# Designing a minibinder against a Rhodospirillales thioesterase domain

The target is a thioesterase domain-containing protein from Rhodospirillales.

Target sequence: MAHPTDWTLEHVRRHIEEGLPLVPLFNLEVVEASPERGLLRLNEGAPVRRPGGSVAGPVQFALADVATYALILAVKRDPAAVTVDMAINFLRPAMTLPLLAEATTLRAGRRLFTADVRISEEASGKLVAQATTTYALSDWAGQ

Starting binder sequence: HLTPEEQYRRLMEQEAEELRALGEQVRERFGEDADSEEARRTLESAEDYFRRFYNEEMKNFRFFQ

Folding the sequences together gives this model.
């Protein structure tokens, strides 16, 4: 059942793709943007791998941030929300693609939105990284 | 075993190397359009995340700014 909002998955995809040119560069795909989660897939694309074949940390960092943003669009409809903090823990080398980044809400406050992001290898299900992200919401007066 | 100062320098060098490699790969991907505004905006978009990542990594090794 579709939500009764202005932000369909297609609208989220367009907004993110138009506002963030690294999305086509890194072959990022918004798979889901719903109150339950923001789900992104990192497909094969240059430049995502280090020598030795693991997916670069900065690329996983970007993946986590965009997954959180997709979640925020679905939950808060706040396209002007901005990242204020992100801590990422690398748990094992990310050797296979695609990677999935699943962002879920930890706290949806009036001023701050905090999410948990889990990054896994799609084929194996192995968890390769976890991030905790915090966004500042642009204006709670309109919420 | 690296000192905090040596770790900070290592991260700075790694960042510089990765940003250079990113630039080379973006230019190769755009080919004859490598000097276009689209190529420039694409590179800047990716560089922003690389710099933000390394800025976070280096926090633990700074000495009083």
């Amino acid at each position: 059942m579709a939500h009764p909002t202005d932000w369909t998955l297609e609208h989220v995809r367009r907004h993110i793709e138009e506002g963030l040119p690294l999305v086509p560069l890194f072959n990022l795909e918004v798979v889901e943007a719903s109150p339950e989660r923001g789900l992104l897939r990192l497909n094969e694309g240059a430049p995502v791998r280090r020598p030795g074949g693991s997916v670069a940390g900065p690329v996983q960092f970007a993946l986590a941030d965009v997954a959180t943003y997709a979640l925020i669009l679905a939950v808060k409809r706040d396209p002007a929300a901005v990242t204020v903090d992100m801590a990422i823990n690398f748990l094992r080398p990310a050797m296979t693609l695609p990677l999935l980044a699943e962002a879920t809400t930890l706290r949806a406050g009036r001023r701050l939105f905090t999410a948990d992001v889990r990054i896994s290898e799609e084929a194996s299900g192995k968890l390769v990284a976890q991030a905790t992200t915090t966004y500042a919401l642009s204006d709670w007066a309109g919420q | 075993h690296l000192t905090p100062e040596e770790q900070y320098r290592r991260l700075m060098e790694q960042e510089a190397e990765e940003l250079r490699a990113l630039g080379e790969q973006v230019r190769e991907r755009f080919g004859e359009d490598a000097d276009s505004e689209e190529a420039r905006r694409t590179l800047e978009s990716a560089e922003d995340y690389f710099r933000r990542f390394y800025n976070e990594e280096m926090k633990n090794f700074r000495f009083f700014q």

All structures and binding effects here are computed rather than measured, and may be mistaken.

## F to M at position 50

What happens when a flexible methionine replaces an aromatic ring in the binder's second helix?

Result: Predicted affinity falls. F50 rests against target P58 and V59, whereas methionine reaches only P58, suggesting that the ring covers this hydrophobic patch better. Binder R41 gains contact with target P21, but the starting design remains the template, the best design so far and the basis of the next variant.

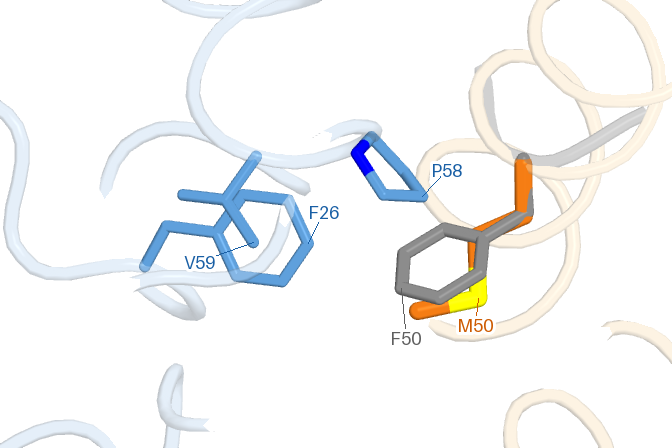
F to M at position 50, with the old side chain gray, the new one orange, and target F26, P58 and V59 blue. In every panel, a dashed line is a polar contact in that particular model; a bond that most other predictions lack is treated as absent in the text.

## N to K at position 60

Does a positive charge late in the second helix make a difference?

Result: The variant is predicted to bind better and becomes the template. Neither asparagine nor lysine holds a steady contact with the target here, so the contacts do not explain the gain.

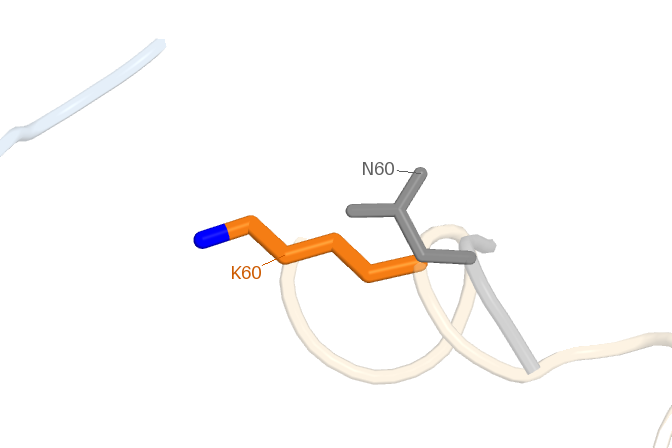
N to K at position 60, with no target residue near enough to draw.

## V to W at position 26, R to Y at 41, E to V at 57

How does the binder fare with two new aromatic rings and one acid fewer?

Result: Predicted affinity falls sharply, and the template stays. In the template, V26 meets target L25 and R41 meets target P21, while E57 has no steady partner. The variant cannot be placed reliably on the target. Tryptophan may be too bulky for the valine's site, but no mutation is tested alone.

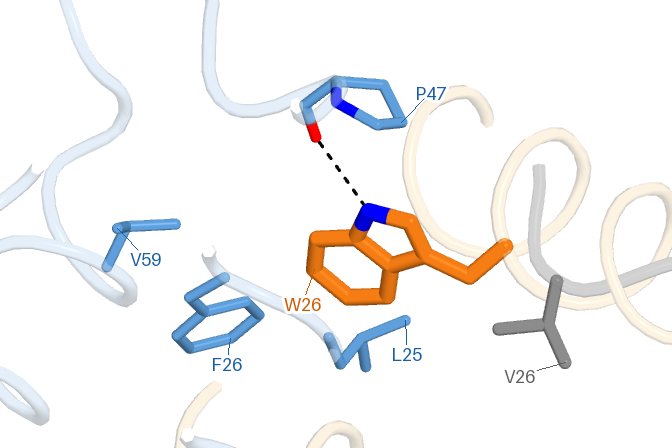
V to W at position 26, near target L25, F26, P47 and V59.

## L to F at position 22, Y to W at 49, E to W at 57

What if three side chains all grow into larger aromatics?

Result: The combination is computed to be highly unfavorable and is dropped. Binder L22 had touched target P47, and Y49 had lain against target L22, F61, A62 and D65, hydrogen bonding to the last. No dependable binding arrangement emerges for the variant, so crowding is only a possible cause.

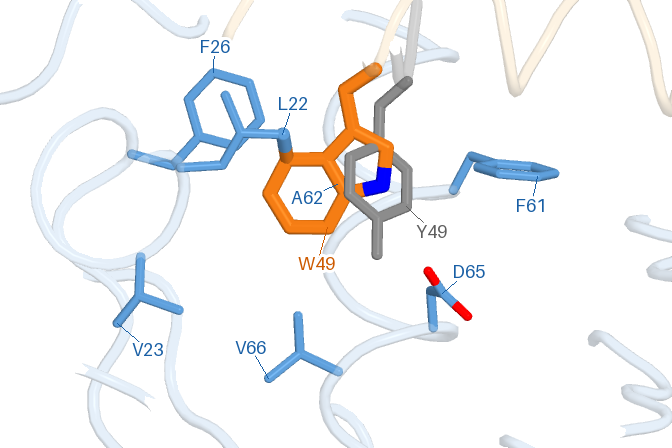
Y to W at position 49, among target L22, F61, A62 and D65.

## E to H at position 18, T to Y at 42, Y to V at 54

Suppose two positions gain rings while a third loses one: what follows?

Result: The variant is far inferior by the score and is set aside. The mutations replace E18, which forms a salt bridge with target R50; T42, which sits against target L25; and Y54, which grazes target R50 and P58. With the new complex uncertain, their effects cannot be separated.

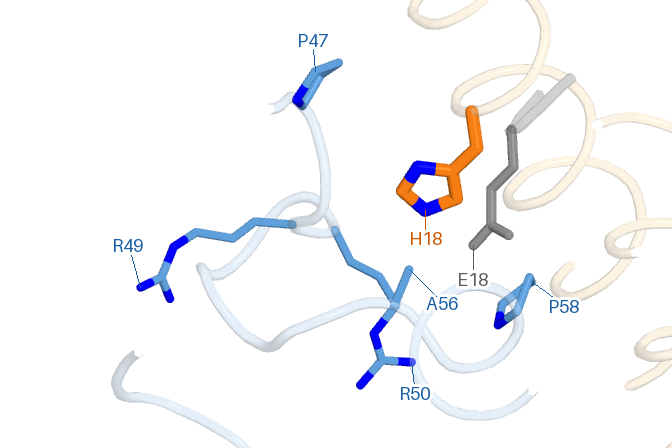
E to H at position 18, near target P47, R50, A56 and P58.

## Q to E at position 14, Q to N at 25, R to K at 29

What do three conservative mutations along the first helix do?

Result: Predicted affinity rises, and all three enter the template. Where Q14 only brushed target R50, E14 forms a salt bridge. N25 keeps the contact with target P47 and adds a hydrogen bond to its backbone, and K29 settles against target L25, which arginine had only skimmed.

Elsewhere, binder L22 gains target F26, while S45 loses its hydrogen bond to the target L22 backbone and Y49 loses target F61. The new polar pairings plausibly help, though the credit belongs to the set.

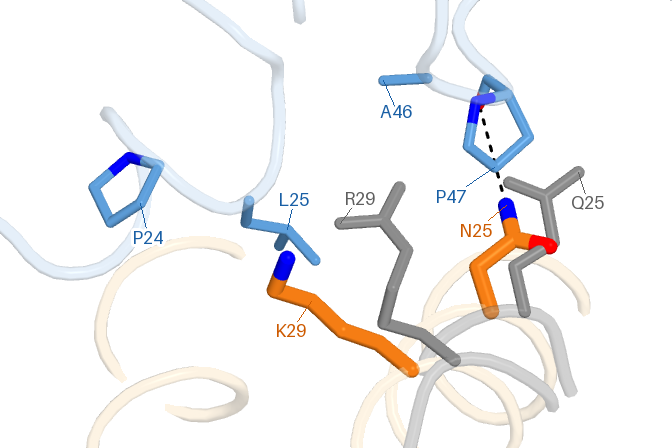
R to K at position 29 and Q to N at position 25, beside target P24, L25, A46 and P47.

## Y to F at position 49, F to V at 50, K to Q at 60

How does the second helix respond to giving up a hydroxyl, a ring and a charge?

Result: The set is predicted to be very harmful and is not kept. F49 retains the tyrosine's neighbors but cannot hydrogen bond to target D65. V50 reaches target P58 but not F26 or V59, and Q60 loses the lysine's faint contact with target I88. Binder L22 also parts from target F26. Thinner hydrophobic packing would fit the earlier methionine result at position 50, but it is not isolated here.

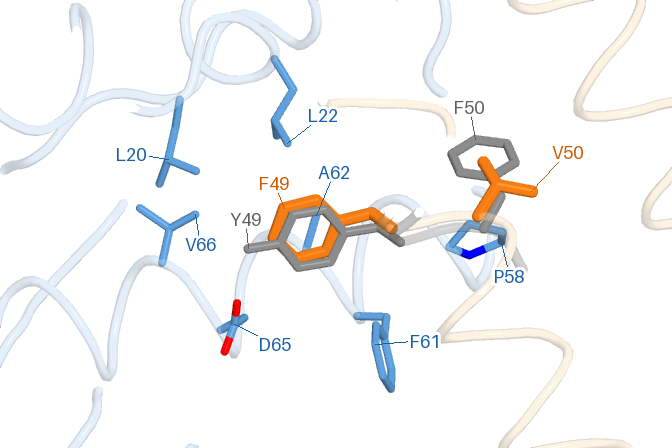
Y to F at position 49 and F to V at position 50, with target L22, P58, A62 and D65.

## R to A at position 41

Does trimming a long, charged side chain in the second helix matter?

Result: The variant is predicted to bind much worse, so R41 stays. Both arginine and alanine make only glancing contact with target P21, which leaves this large loss unexplained.

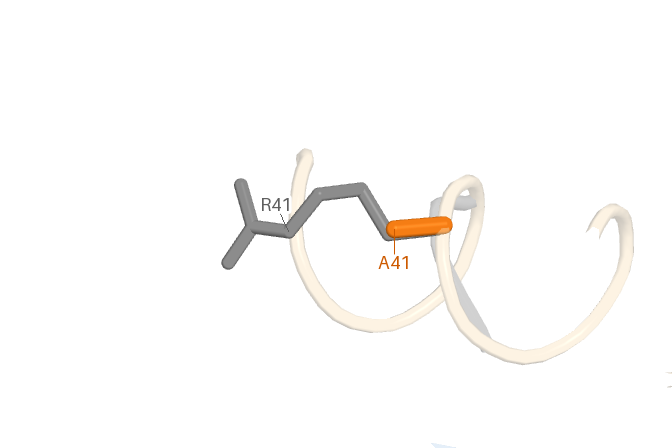
R to A at position 41, with no target residue within drawing range.

## S to R at position 45

And what about adding an arginine one helical turn along?

Result: This is computed to be unfavorable, and the template keeps serine. Arginine preserves the contact with target P21 and adds a hydrogen bond to the backbone of target G19, but binder F50 loses target V59. The new bond may not repay the disturbed packing.

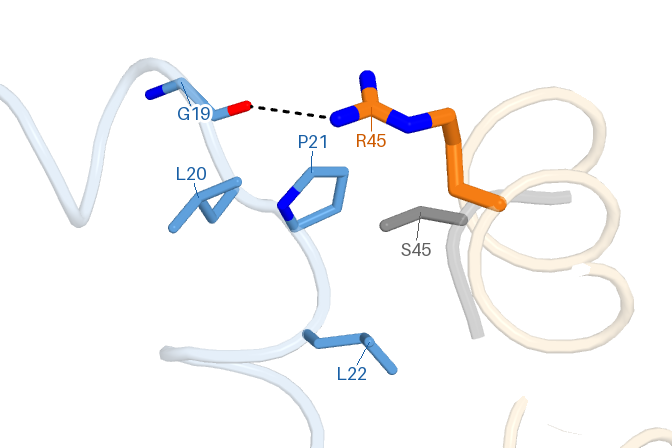
S to R at position 45, alongside target G19, L20, P21 and L22.

## L to T at position 22

What does a smaller, more polar residue do at this point in the first helix?

Result: Predicted affinity falls steeply, and leucine is retained. Binder L22 lies against the ring of target F26, whereas the threonine variant finds no well-defined position on the target. Threonine probably offers too little reach and nonpolar surface.

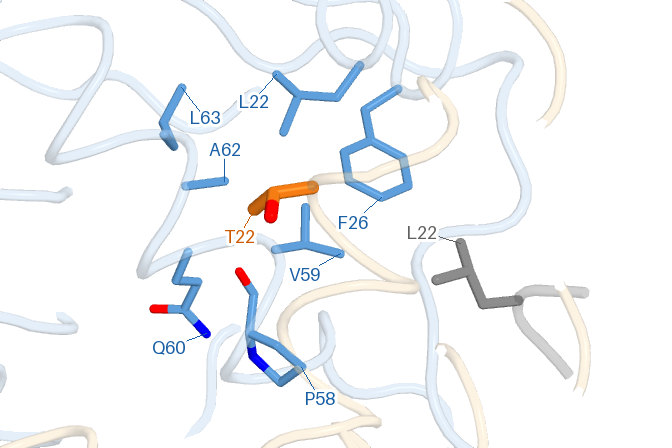
L to T at position 22, overlaid on the template's pose, with target L22, F26, P58 and V59.

## E to Y at position 18, F to E at 53, E to M at 56

What happens when two acids become uncharged and an aromatic becomes an acid?

Result: By the score the variant is far inferior, and it is discarded. In the template, F53 spans target G57, P58, F61, I88 and F90, E18 brushes target R50 and A56, and E56 lies near the like-charged target D85. The variant's placement is unresolved. A charge in the nonpolar site of F53 is a likely culprit, though not tested alone.

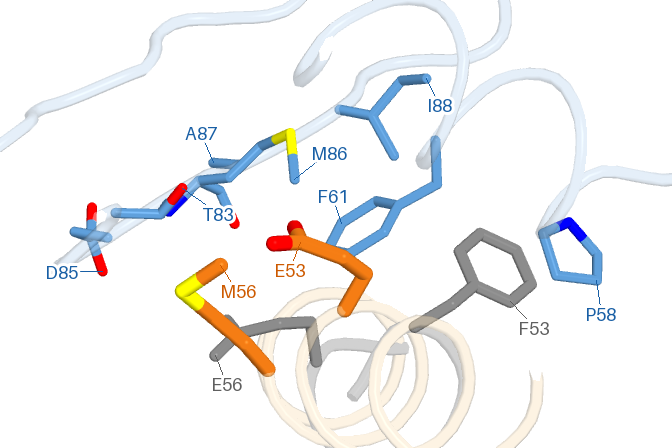
F to E at position 53 and E to M at position 56, overlaid on the template's pose, with target P58, F61, D85 and I88.

## Y to Q at position 49, E to Q at 56, E to N at 57

How do three neutral amides fare in the second helix?

Result: They are predicted to be strongly harmful, so the template stands. Y49 had contacted target L22, A62 and D65, and E57 had grazed target I88. Neutralizing E56 should ease repulsion from target D85, but the variant yields no trustworthy complex in which to check this.

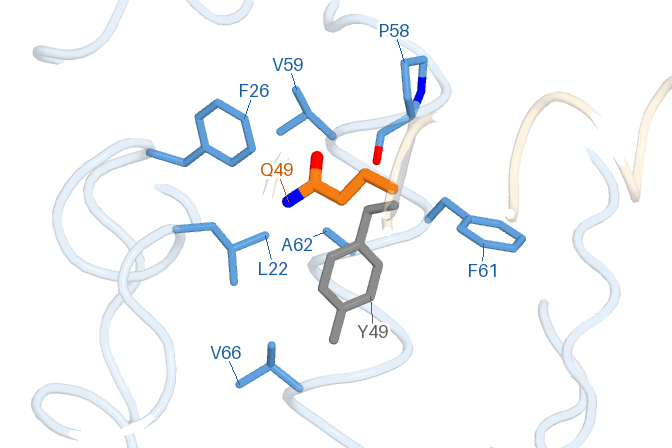
Y to Q at position 49, overlaid on the template's pose, with target L22, F26, F61 and A62.

## K to E at position 29, R to A at 41, A to R at 46

What comes of reversing one charge, removing another and adding a third?

Result: The variant is predicted to bind far worse and is not carried forward. K29 had leaned on target L25, A46 on target F26, and R41 lightly on target P21; the new contacts cannot be assigned. Arginine may not fit the alanine's hydrophobic niche, but R to A at position 41 is already very costly alone.

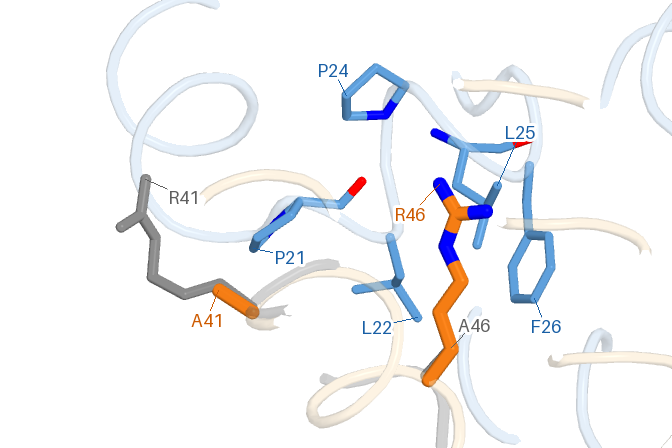
A to R at position 46 and R to A at position 41, overlaid on the template's pose, with target P21, L25 and F26.

## E to H at position 18

What does this histidine do without its earlier companions?

Result: Predicted affinity falls, so E18 remains. Both residues lightly touch target R50 and A56, and histidine also brushes P58. Losing a negative charge near the target arginine may account for the decline.

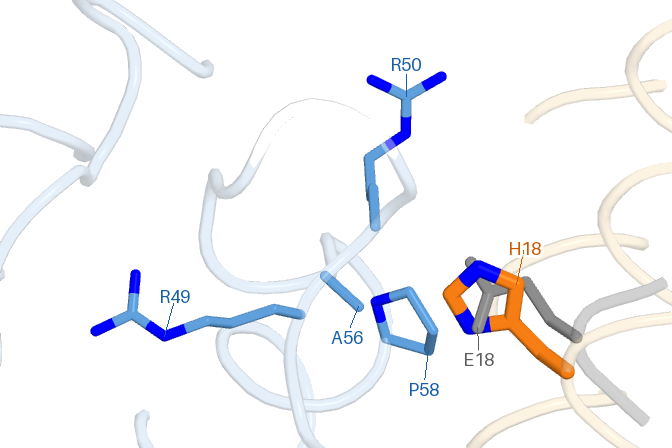
E to H at position 18, beside target R49, R50, A56 and P58.

## E to S at position 18, A to S at 46, K to W at 60

Where do two serines and a tryptophan lead?

Result: The trio is computed to be very unfavorable and is left behind. It removes the acid near target R50, puts a hydroxyl where alanine met target F26, and enlarges the residue near target I88. Any of these could matter, and the modelled complex is too uncertain to say which.

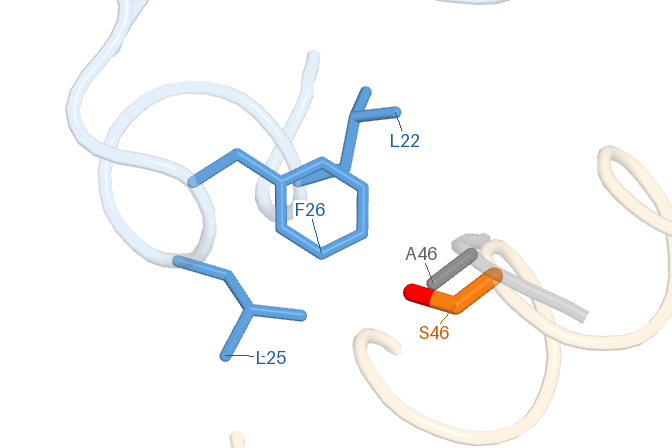
A to S at position 46, overlaid on the template's pose, with target L22, L25 and F26.

## L to M at position 22

What if one hydrophobic side chain is exchanged for another of similar size?

Result: The variant is predicted to bind much worse, and the template keeps leucine. Methionine still meets target F26, and binder E56 gains target F61, but F50 loses target V59. These shifts hardly explain so large a drop. Taken with the threonine result, it suggests that leucine's particular shape matters.

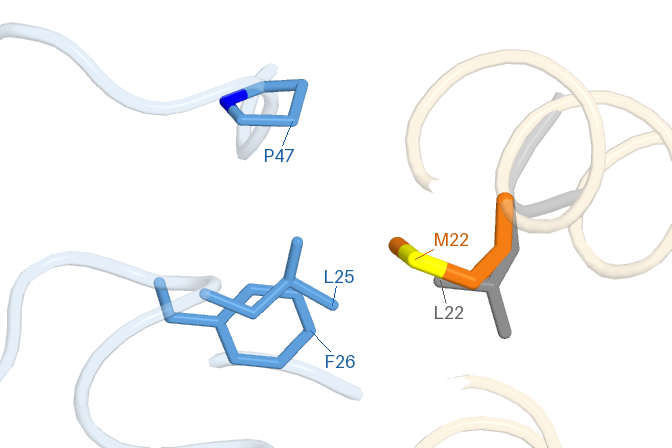
L to M at position 22, near target L25, F26 and P47.

## Y to K at position 49

How does a positive charge fare in place of this tyrosine?

Result: The mutation is predicted to be severely harmful and is not adopted. Tyrosine had touched target L22 and A62 and hydrogen bonded to D65. Lysine might be expected to pair with that aspartate, yet no reliable bound structure appears. Simple charge matching does not explain this outcome.

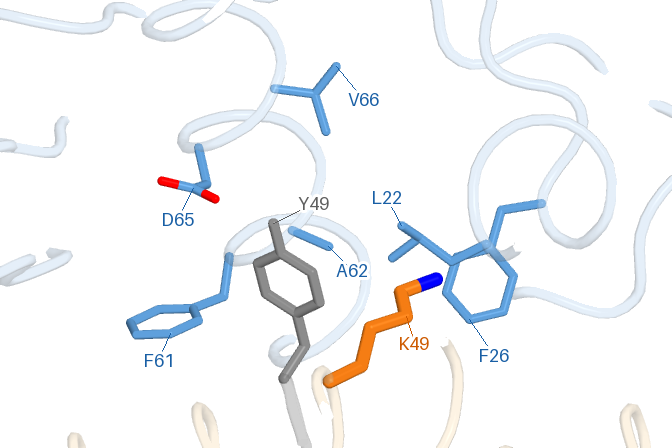
Y to K at position 49, overlaid on the template's pose, with target L22, F61, A62 and D65.

## E to Q at position 18, L to E at 22, Y to V at 49

What follows from moving an acid one turn along the first helix and shrinking the tyrosine?

Result: Predicted affinity falls a long way, leaving the template unchanged. The variant has no settled placement. It gives up the charge near target R50, the leucine against target F26 and the hydrogen bond to target D65. Given the single mutations at binder position 22, losing that leucine could be enough.

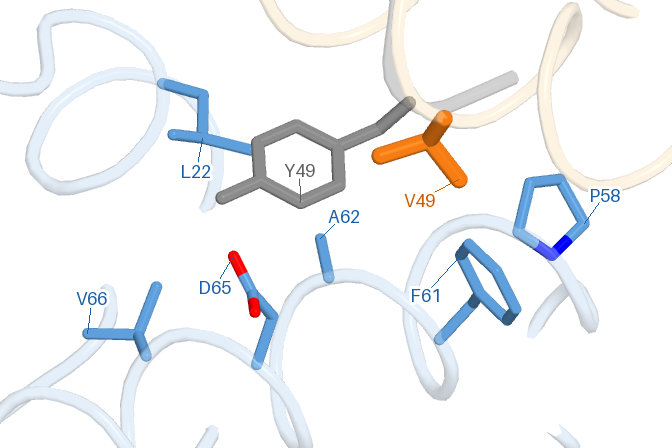
Y to V at position 49, overlaid on the template's pose, with target L22, F61, A62 and D65.

## R to E at position 9, Y to E at 49, E to S at 56

What happens when two acids are introduced and another becomes serine?

Result: The variant is superior by the score and becomes the template. E49 keeps contact with target L22, A62 and D65 and adds F61, although the hydrogen bond to D65 gives way to a close approach of like charges. S56 removes the acid near target D85, touches F61 and hydrogen bonds to the backbone of target M86. Position 9 has no steady contact before or after.

The serine's gains may outweigh repulsion at position 49, but no mutation is isolated. The contacts do not explain why glutamate is tolerated here when lysine alone is not.

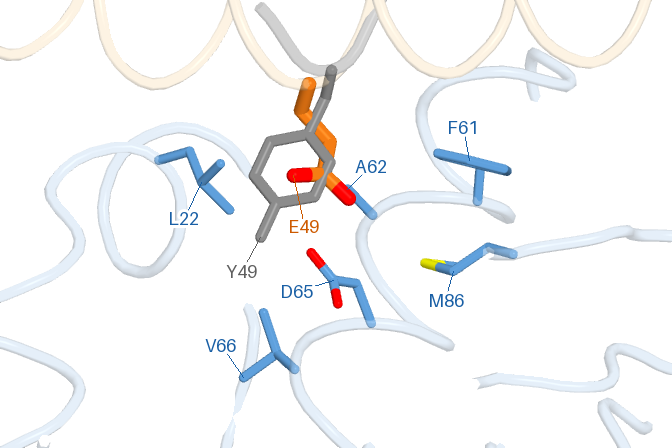
Y to E at position 49, among target L22, F61, A62, D65 and M86.

## The final design and what this target wants

This last template is the best design overall, with a confidently modelled interface, and is predicted to bind far better than the start. It carries R to E at position 9, Q to E at 14, Q to N at 25, R to K at 29, Y to E at 49, E to S at 56 and N to K at 60.

Final binder sequence: HLTPEEQYERLMEEEAEELRALGENVREKFGEDADSEEARRTLESAEDEFRRFYNSEMKKFRFFQ

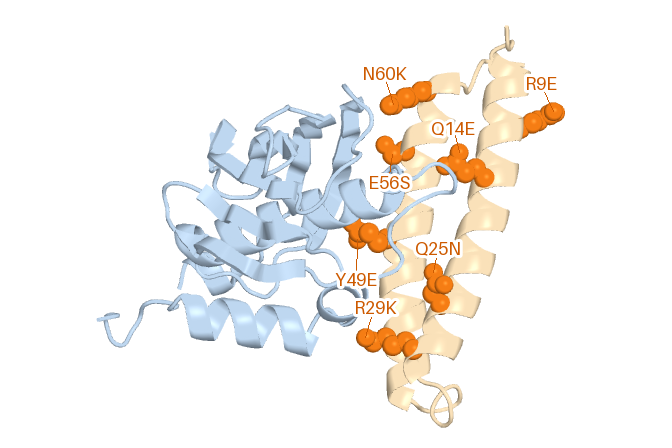
The final complex, with the target pale blue, the binder pale orange and side chains that differ from the start as orange spheres.

The predictions favor a closely fitted hydrophobic center. On the binder, that means phenylalanine at 50 against target F26, P58 and V59, and at 53 against target G57, P58, F61, I88 and F90. Binder L22 and A46 meet target F26, while V26 and T42 cover target L25. Single mutations support leucine at 22 and phenylalanine at 50; the others rest on contacts and combined mutations.

Around this center, the predictions favor polar side chains with partners. Binder E14 and E18 pair with target R50, and R52, never varied, pairs with target D65. Binder S45, S56 and K60 hydrogen bond to the backbones of target L22, M86 and I88 respectively, while N25 and K29 lie against target P47 and L25. Position 49 accommodates tyrosine, or glutamate in the company of E9 and S56.

The predictions argue against threonine or methionine at binder position 22, methionine at 50, histidine at 18, arginine at 45 and lysine at 49, and less directly against a charge at 46 or 53. They also favor keeping binder R41, whose replacement by alanine is costly despite its slight contact with the target.